The target is a bacterial protein, the transcriptional regulator TetR C-terminal Firmicutes type domain-containing protein.

Target sequence: MIEQFRNQELAQLHSRMNYDDILKFFAGMIEFMIREKILKKGNPELMAAQLALPVTAWINLCDREPSREEEAMGLIEKHVKQFFEIYKR

Starting nanobody binder, numbered sequentially along the chain: QVQLVESGGGSVQAGGSLRLSCVASGDTFLAFGLGWFRQAPGKEREGVAALDALRNATYYADSVKGRFTVSLDNAKNTVYLQMNSLKPEDTALYYCAAGLIILRSRFRAKRYKYWGQGTQVTVSA

Here is the predicted structure of the unmutated complex.
Amino acid sequence: MIEQFRNQELAQLHSRMNYDDILKFFAGMIEFMIREKILKKGNPELMAAQLALPVTAWINLCDREPSREEEAMGLIEKHVKQFFEIYKR
Amino acid sequence: QVQLVESGGGSVQAGGSLRLSCVASGDTFLAFGLGWFRQAPGKEREGVAALDALRNATYYADSVKGRFTVSLDNAKNTVYLQMNSLKPEDTALYYCAAGLIILRSRFRAKRYKYWGQGTQVTVSA
């Protein structure tokens, strides 16, 4: 019972989006890619938001409407591809 | 190109433990869906464990829940599968897999673009 309660709390924490961590991860990755001349120069934090926030929105859509999983997956894939085409140096 | 290489397989007696490792290498790629699958002789491949690196969430097949733990070490670019309280029915070839993202169909193979060659786990009675 005690372990079940603690596992339920951890599952809730694990299932929630941590937007600060997500944005920080993408900004660091983008900053590295700019330094290595893989991506065009720009504001890494803004580019991270442009890349990651639509992805999180489509993940949330799939969570609320499971029947739209294939639609969400397709949009995420196309978005990520287009982002790198626009910003590639 | 992305390569996944599993290691850590082997033979153990029932009740024992093993830790599988999966190392990713190659070109830069986005892969936030990480999974472990297994295939026993004469059976279809099945999902065992999955990790959503964006949501920091883990998922397990009912047959391994409570015994297996999937984790990620970003510093080593390595995914682990800790397998405790092993049973003979866990005997299988274990595969590491990676995809852009996993949503609700986290144990469907088509969500995973990259696959390792597999590492054999054999559990004797």

All structures and binding effects here are computed, and only experiments could confirm them.

## Candidate 1

Suppose p.Arg55Tyr + p.Arg104Ala + p.Ser105Ala were introduced into the binder. What would happen to its binding?

Result: It is predicted to weaken, so the starting design stays. Originally, Arg55 in CDR2 touches target Ile59 and forms a salt bridge with Asp63. In CDR3, Arg104 rests against target Cys62 and Pro66, while its backbone and Ser105 hydrogen-bond to target Glu69. The variant cannot be placed reliably, so its contacts are unknown.

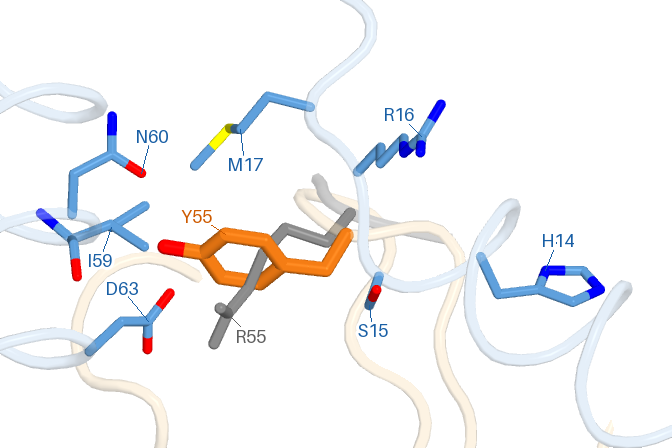
Binder p.Arg55Tyr is overlaid on the earlier pose near target Ile59 and Asp63, with the old side chain gray, the new one orange and target residues blue. In every panel, a dashed line is a polar contact in that particular model; the text goes by what most predictions agree on, which may be fewer bonds.

## Candidate 2

Could p.Arg55Lys + p.Leu103Trp give the binder a tighter hold on the target?

Result: No, the predicted hold is looser. Lys55 keeps the salt bridge to target Asp63 but leaves Ile59. In CDR3, Leu103 fits among target Ile59, Cys62, Glu69 and Met73, whereas Trp103 retains only Ile59 and Cys62. Binder Ser105 also loses its backbone bond to target Glu69, suggesting that the bulky ring disturbs the loop.

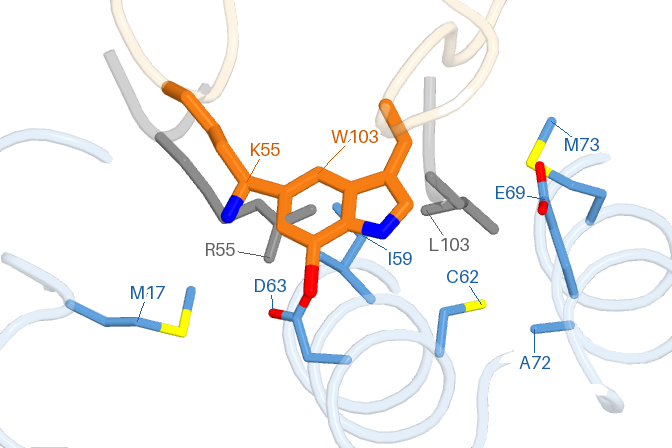
Binder p.Leu103Trp and p.Arg55Lys are shown with target Ile59, Cys62, Asp63 and Met73.

## Candidate 3

Relative to the best design so far, would p.Leu54Phe + p.Arg55Pro + p.Lys110Thr be expected to raise or lower binding?

Result: Lower it, most likely. In CDR2, Leu54 touches target Ile22 and Phe26, but Phe54 reaches only Ile22. Pro55 trades target Ile59 and Asp63 for Met17, and Thr110 in CDR3 gives up a salt bridge to target Glu70. The binder shifts, perhaps because proline constrains CDR2.

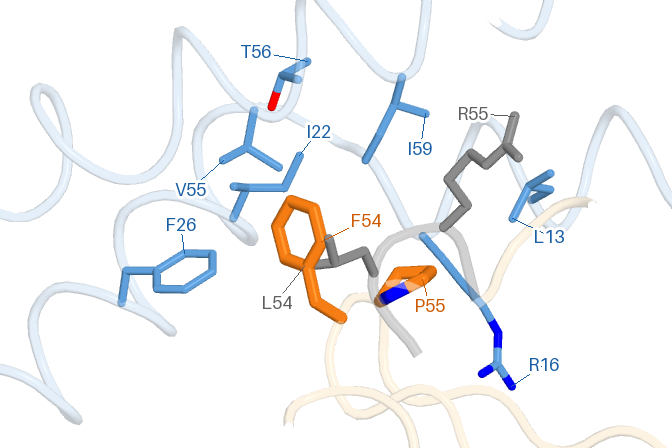
Binder p.Leu54Phe and p.Arg55Pro appear beside target Ile22, Phe26 and Ile59.

## Candidate 4

How would p.Leu103Tyr + p.Lys110Glu change the binder's engagement with the target?

Result: It weakens predicted engagement. No dependable pose emerges, so any explanation is tentative. Tyrosine may fit poorly in the space Leu103 fills beside target Cys62 and Met73, and Glu110 could repel target Glu70, which lysine attracts.

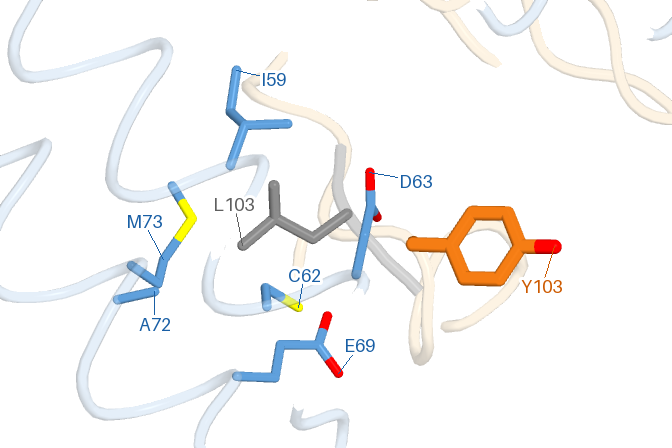
Binder p.Leu103Tyr is superimposed on the earlier pose among target Ile59, Cys62, Glu69 and Met73.

## Candidate 5

I need a binder at least as good as the best design so far. Does p.Ile101Phe + p.Arg104Ser clear that bar?

Result: No, it is predicted to fall short. In CDR3, Phe101 keeps isoleucine's contacts with target Ile59, Met73 and Ile76 and adds Val55. Ser104 adds a hydrogen bond to target Glu69 but abandons Cys62 and Pro66, and the binder moves. The new contacts apparently do not repay these disruptions.

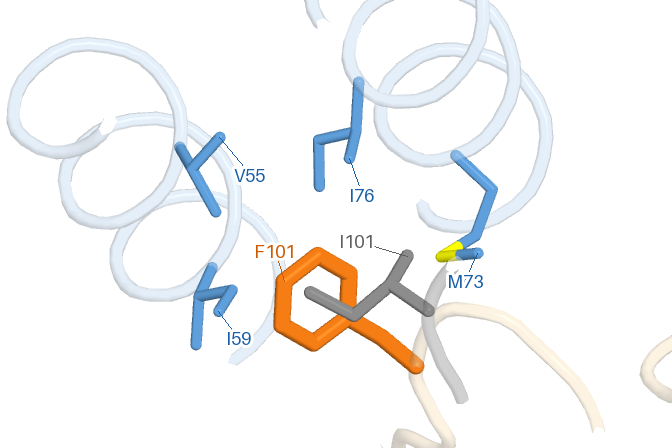
Binder p.Ile101Phe is drawn with target Val55, Ile59, Met73 and Ile76.

## Candidate 6

Would p.Phe32Leu + p.Leu54Phe + p.Arg111Gly be predicted to bind less or more avidly than the best design so far?

Result: More avidly, by prediction, and all three mutations are carried forward. Phe54 now extends beyond target Ile22 and Phe26 to Val55, Thr56 and Ile59, a largely hydrophobic helical surface that suits an aromatic ring. Leu32 in CDR1 keeps target Phe26 but releases Phe25. Gly111 in CDR3 surrenders arginine's salt bridges to target Glu69 and Glu70 and its packing against Met73. Elsewhere, binder Phe29 gains target Met29 and Phe84.

Broader packing may outweigh the lost charge pairs. No mutation earns sole credit, however, and candidate 3 suggests that the fit of Phe54 depends on its neighbors.

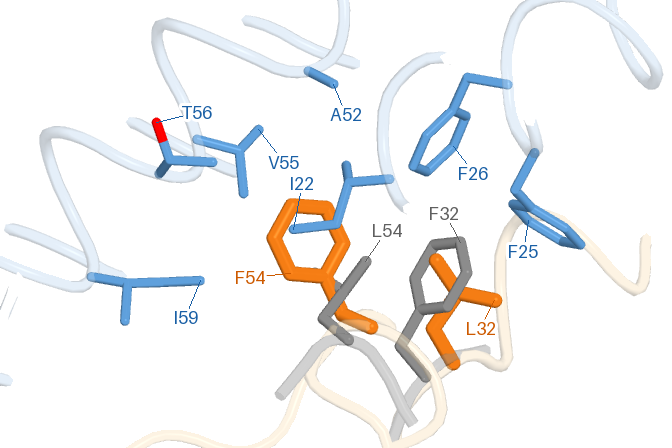
Binder p.Leu54Phe and p.Phe32Leu are shown with target Ile22, Phe25, Phe26, Val55 and Ile59.

## Candidate 7

What would happen to predicted binding if p.Leu103Ile + p.Arg104His + p.Ser105Asp were introduced?

Result: It would probably weaken. Ile103 keeps target Cys62 and Met73 but loses Ile59, Glu69, Ala72 and Ile76, so leucine's shape may matter as well as its hydrophobicity. His104 touches target Pro66 and Glu69 without the former backbone bond. Asp105 loses serine's hydrogen bonds, plausibly because target Glu69 repels it.

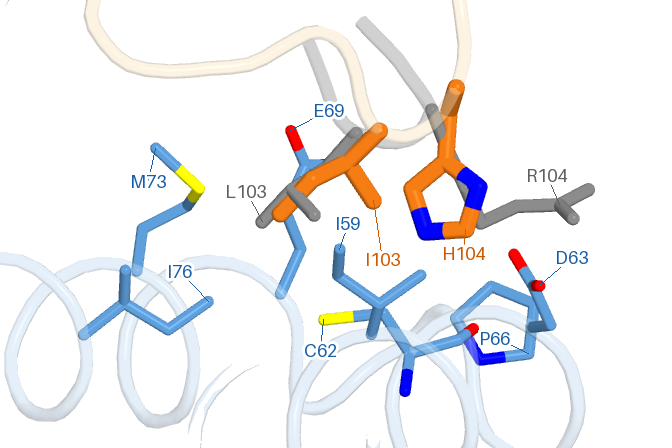
Binder p.Leu103Ile and p.Arg104His appear with target Cys62, Pro66, Glu69 and Met73.

## Candidate 8

Could p.Leu100Phe + p.Ser105Pro tighten the binder's hold?

Result: No, a much looser hold is predicted. Leu100 in CDR3 lies against target Ile76, Glu77 and Val80, and Phe100 loses Glu77. Pro105 has neither a hydroxyl nor a backbone NH to offer target Glu69, and those bonds disappear. Binder Leu103 also leaves target Ile59 and Ala72.

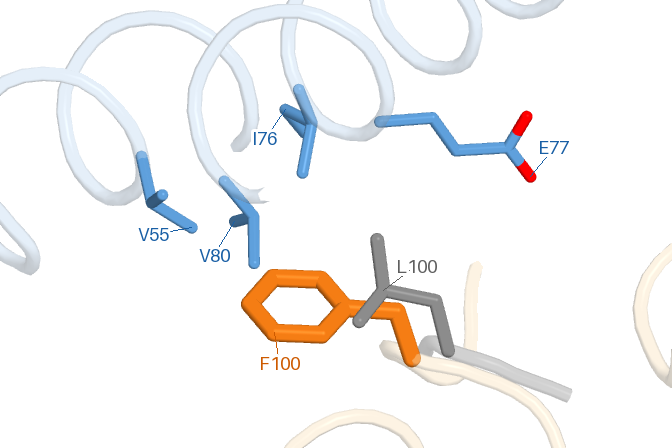
Binder p.Leu100Phe is drawn beside target Ile76, Glu77 and Val80.

## Candidate 9

Would p.Leu100Val be expected to raise or lower binding relative to the best design so far?

Result: Raise it, most likely, and Val100 is kept. Valine touches the same target residues as leucine: Ile76, Glu77 and Val80. The differences lie elsewhere. Binder Lys113 gains a salt bridge to target Glu77, although it also nears the like-charged Lys81, and binder Leu30 now meets that lysine. The shorter side chain may let the binder settle better against this helix. The gain comes even though binder Arg55 loses its bridge to target Asp63 and binder Phe29 leaves target Met29.

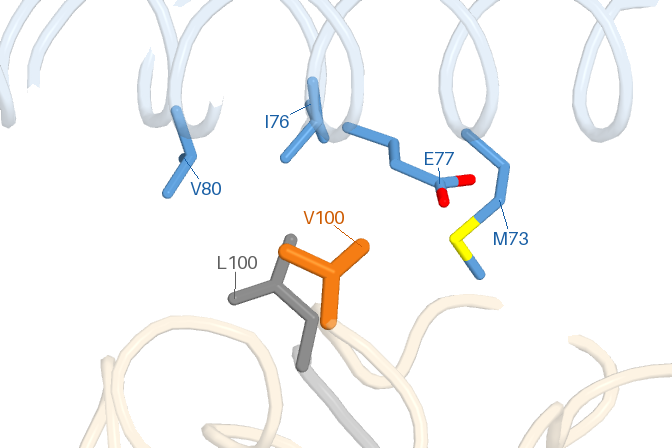
Binder p.Leu100Val is shown with target Met73, Ile76, Glu77 and Val80.

## Candidate 10

How would p.Arg55Asn + p.Arg104Leu alter engagement with the target?

Result: It greatly weakens modelled engagement. The mutations remove the arginines lying against target Ile59 and against Cys62 and Pro66, along with their positive charge near an acidic surface. With no trustworthy pose, contacts cannot show which loss matters more.

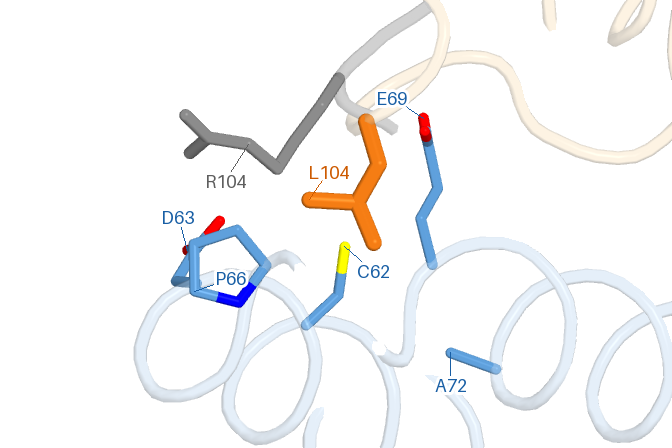
Binder p.Arg104Leu is overlaid on the earlier pose near target Cys62, Pro66 and Glu69.

## Candidate 11

Does p.Ser105Thr + p.Gly111Tyr at least match the best design so far?

Result: No, it is predicted to fall far short. Thr105 touches target Glu69 and Met73 but loses serine's hydrogen bonds. Where Gly111 only grazes target Met73, Tyr111 presses against it and hydrogen-bonds to Glu69. The binder shifts, and its Arg108 pairs with target Glu69 while Arg104 loses its backbone bond there. The added bulk seems to displace a better arrangement.

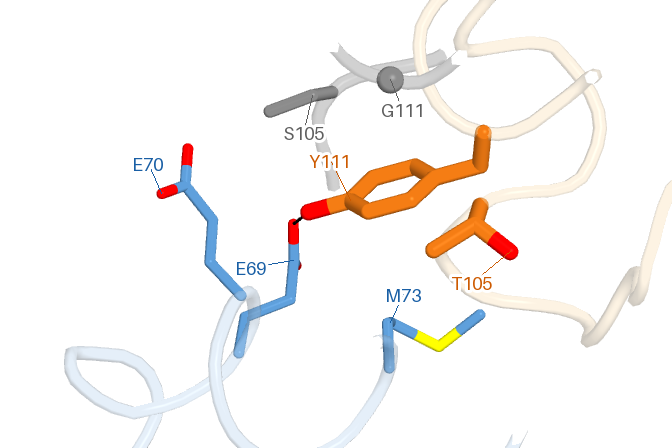
Binder p.Gly111Tyr and p.Ser105Thr appear beside target Glu69, Glu70 and Met73.

## Candidate 12

Would p.Ser105Lys + p.Lys113His be expected to bind less or more avidly than the best design so far?

Result: Much less avidly, according to the prediction. Lys105 keeps the backbone bond to target Glu69, but mere packing replaces serine's other hydrogen bond. His113, usually uncharged, only brushes target Glu77, where lysine makes a salt bridge. Either loss could contribute.

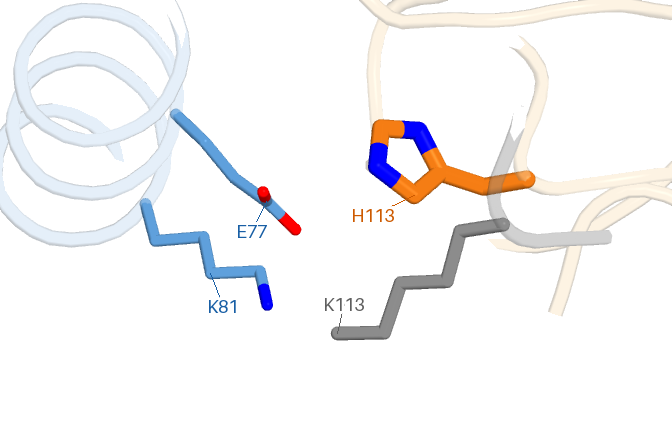
Binder p.Lys113His is drawn with target Glu77 and Lys81.

## Candidate 13

Suppose p.Phe29His + p.Leu32Arg were introduced into CDR1. What would happen to predicted binding?

Result: Probably little change at all, and the mutations are not kept. His29 retains target Phe84 and adds Met29 and Met33. Arg32 lies against target Phe26 as leucine does, while binder Leu30 moves from target Lys81 to Phe84. These positions seem to accept polar side chains that preserve packing, though opposing effects could be cancelling.

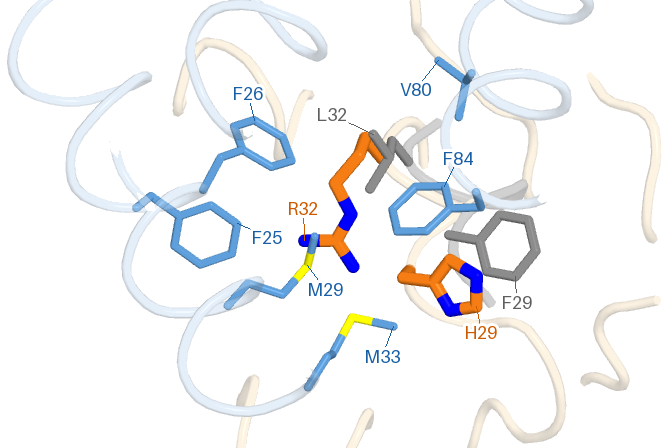
Binder p.Phe29His and p.Leu32Arg are shown with target Phe26, Met29, Met33 and Phe84.

## Candidate 14

Could p.Phe29Pro + p.Leu32Val + p.Phe54Ile give a tighter hold?

Result: No, the computed hold is far looser, and the binder's position is uncertain. Smaller side chains replace those touching target Phe84, Phe26 and the broad patch around Val55. Lost packing is a plausible cause, as is distortion of CDR1 by proline.

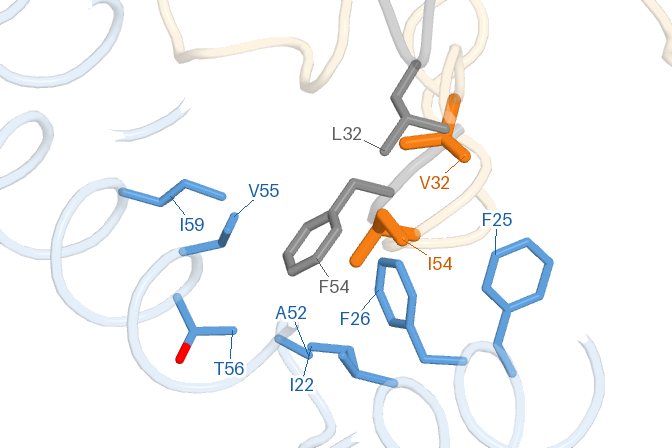
Binder p.Phe54Ile and p.Leu32Val appear with target Ile22, Phe26, Val55 and Ile59.

## Candidate 15

Relative to the best design so far, would p.Arg55Val + p.Val100Phe be expected to raise or lower binding?

Result: It is predicted to lower it sharply. No reliable pose is available for comparing contacts. Phenylalanine may crowd target Ile76, Glu77 and Val80, where valine fits, which would agree with candidates 8 and 9. However, replacing Arg55 beside target Ile59 could also be responsible.

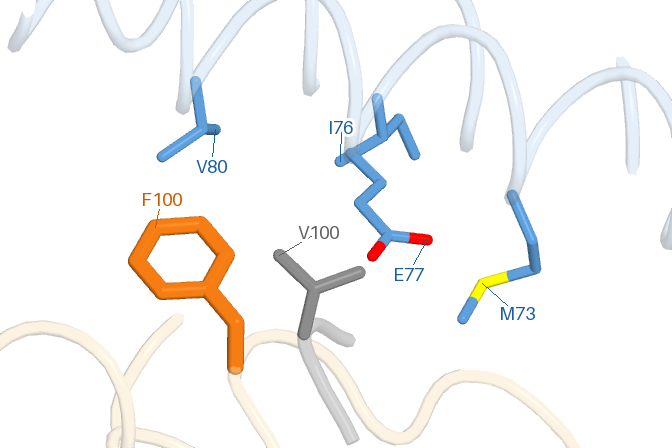
Binder p.Val100Phe is drawn near target Ile76, Glu77 and Val80.

## Candidate 16

How would p.Phe29Tyr + p.Ala53Arg change engagement with the target?

Result: It strengthens predicted engagement, and both mutations are carried forward. Tyr29 preserves the aromatic contact with target Phe84. In CDR2, Ala53 has no lasting contact, and Arg53 only skims target Phe25. These small differences do not explain the gain or reveal which mutation supplies it.

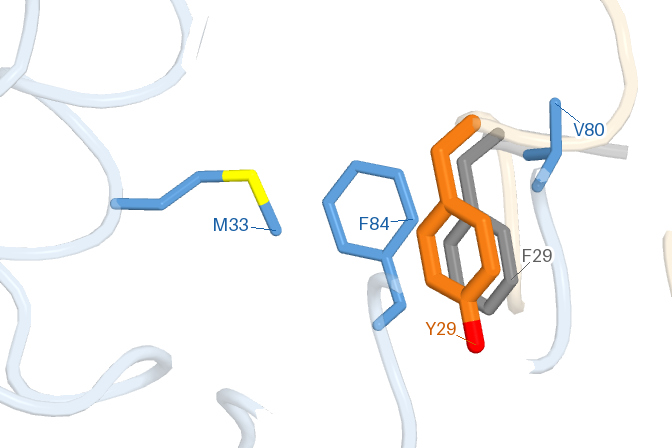
Binder p.Phe29Tyr is shown beside target Met33, Val80 and Phe84.

## Candidate 17

I need to equal or beat the best design so far. Does p.Arg53Tyr clear that bar?

Result: No, it falls far short in the prediction. Tyr53 packs against target Phe25, which arginine scarcely reaches, but the binder shifts. Its Val100 leaves target Glu77 and Val80 for Ile59, and its Ile101 loses target Ile76. Binder Arg55 regains the bridge to target Asp63, apparently without compensating. The rigid ring may win a local contact at the expense of CDR3's fit.

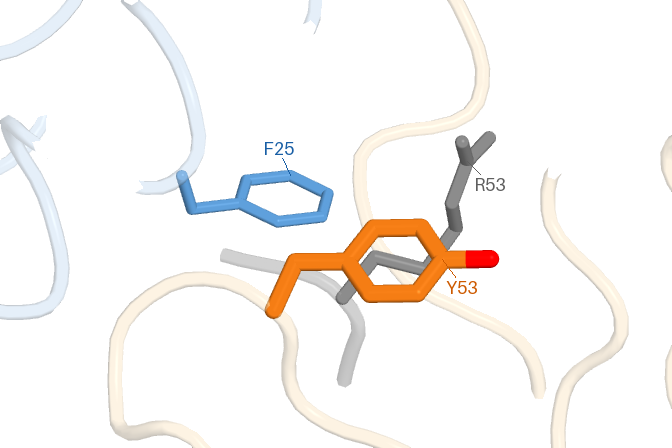
Binder p.Arg53Tyr is drawn with target Phe25.

## The resulting design

The best design overall is candidate 16, carrying p.Phe29Tyr + p.Phe32Leu + p.Ala53Arg + p.Leu54Phe + p.Leu100Val + p.Arg111Gly. Its interface is modelled with confidence, and it is predicted to bind far better than the starting design.

Final sequence: QVQLVESGGGSVQAGGSLRLSCVASGDTYLALGLGWFRQAPGKEREGVAALDRFRNATYYADSVKGRFTVSLDNAKNTVYLQMNSLKPEDTALYYCAAGVIILRSRFRAKGYKYWGQGTQVTVSA

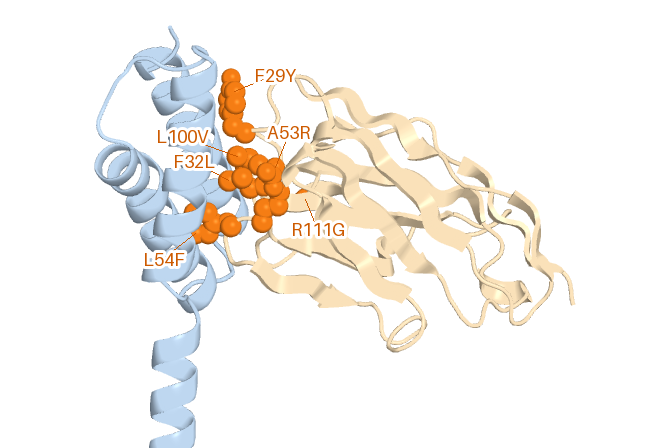
The whole final complex shows the target in pale blue and the binder in pale orange, with side chains that differ from the start as orange spheres.

## What this target wants

The predictions favor hydrophobic packing across the target's helices. Binder Phe54 covers target Ile22, Phe26, Ala52, Val55, Thr56 and Ile59. In CDR3, a compact Val100 suits target Glu77 and Val80, Ile101 meets Met73 and Ile76, and Leu103 fits against Cys62, Glu69 and Met73. CDR1 appears more tolerant, with a ring at 29 against target Phe84 and leucine or arginine at 32 against target Phe26.

They also favor specific polar partners: the Arg104 backbone and a small, hydrogen-bonding Ser105 for target Glu69, and a positive Lys113 for target Glu77. Salt bridges to target Asp63 and Glu70 look dispensable. Every candidate replacing binder Arg55, Leu103, Arg104 or Ser105 is predicted to bind less well, although each carries other mutations too.

The predictions argue against tyrosine at binder position 53 and, less directly, against aromatic rings at 100 and 103, proline in the binding loops, and acidic residues facing target Glu69 or Glu70. Above all, they favor mutations that preserve CDR3's fit over those that add a contact while displacing it.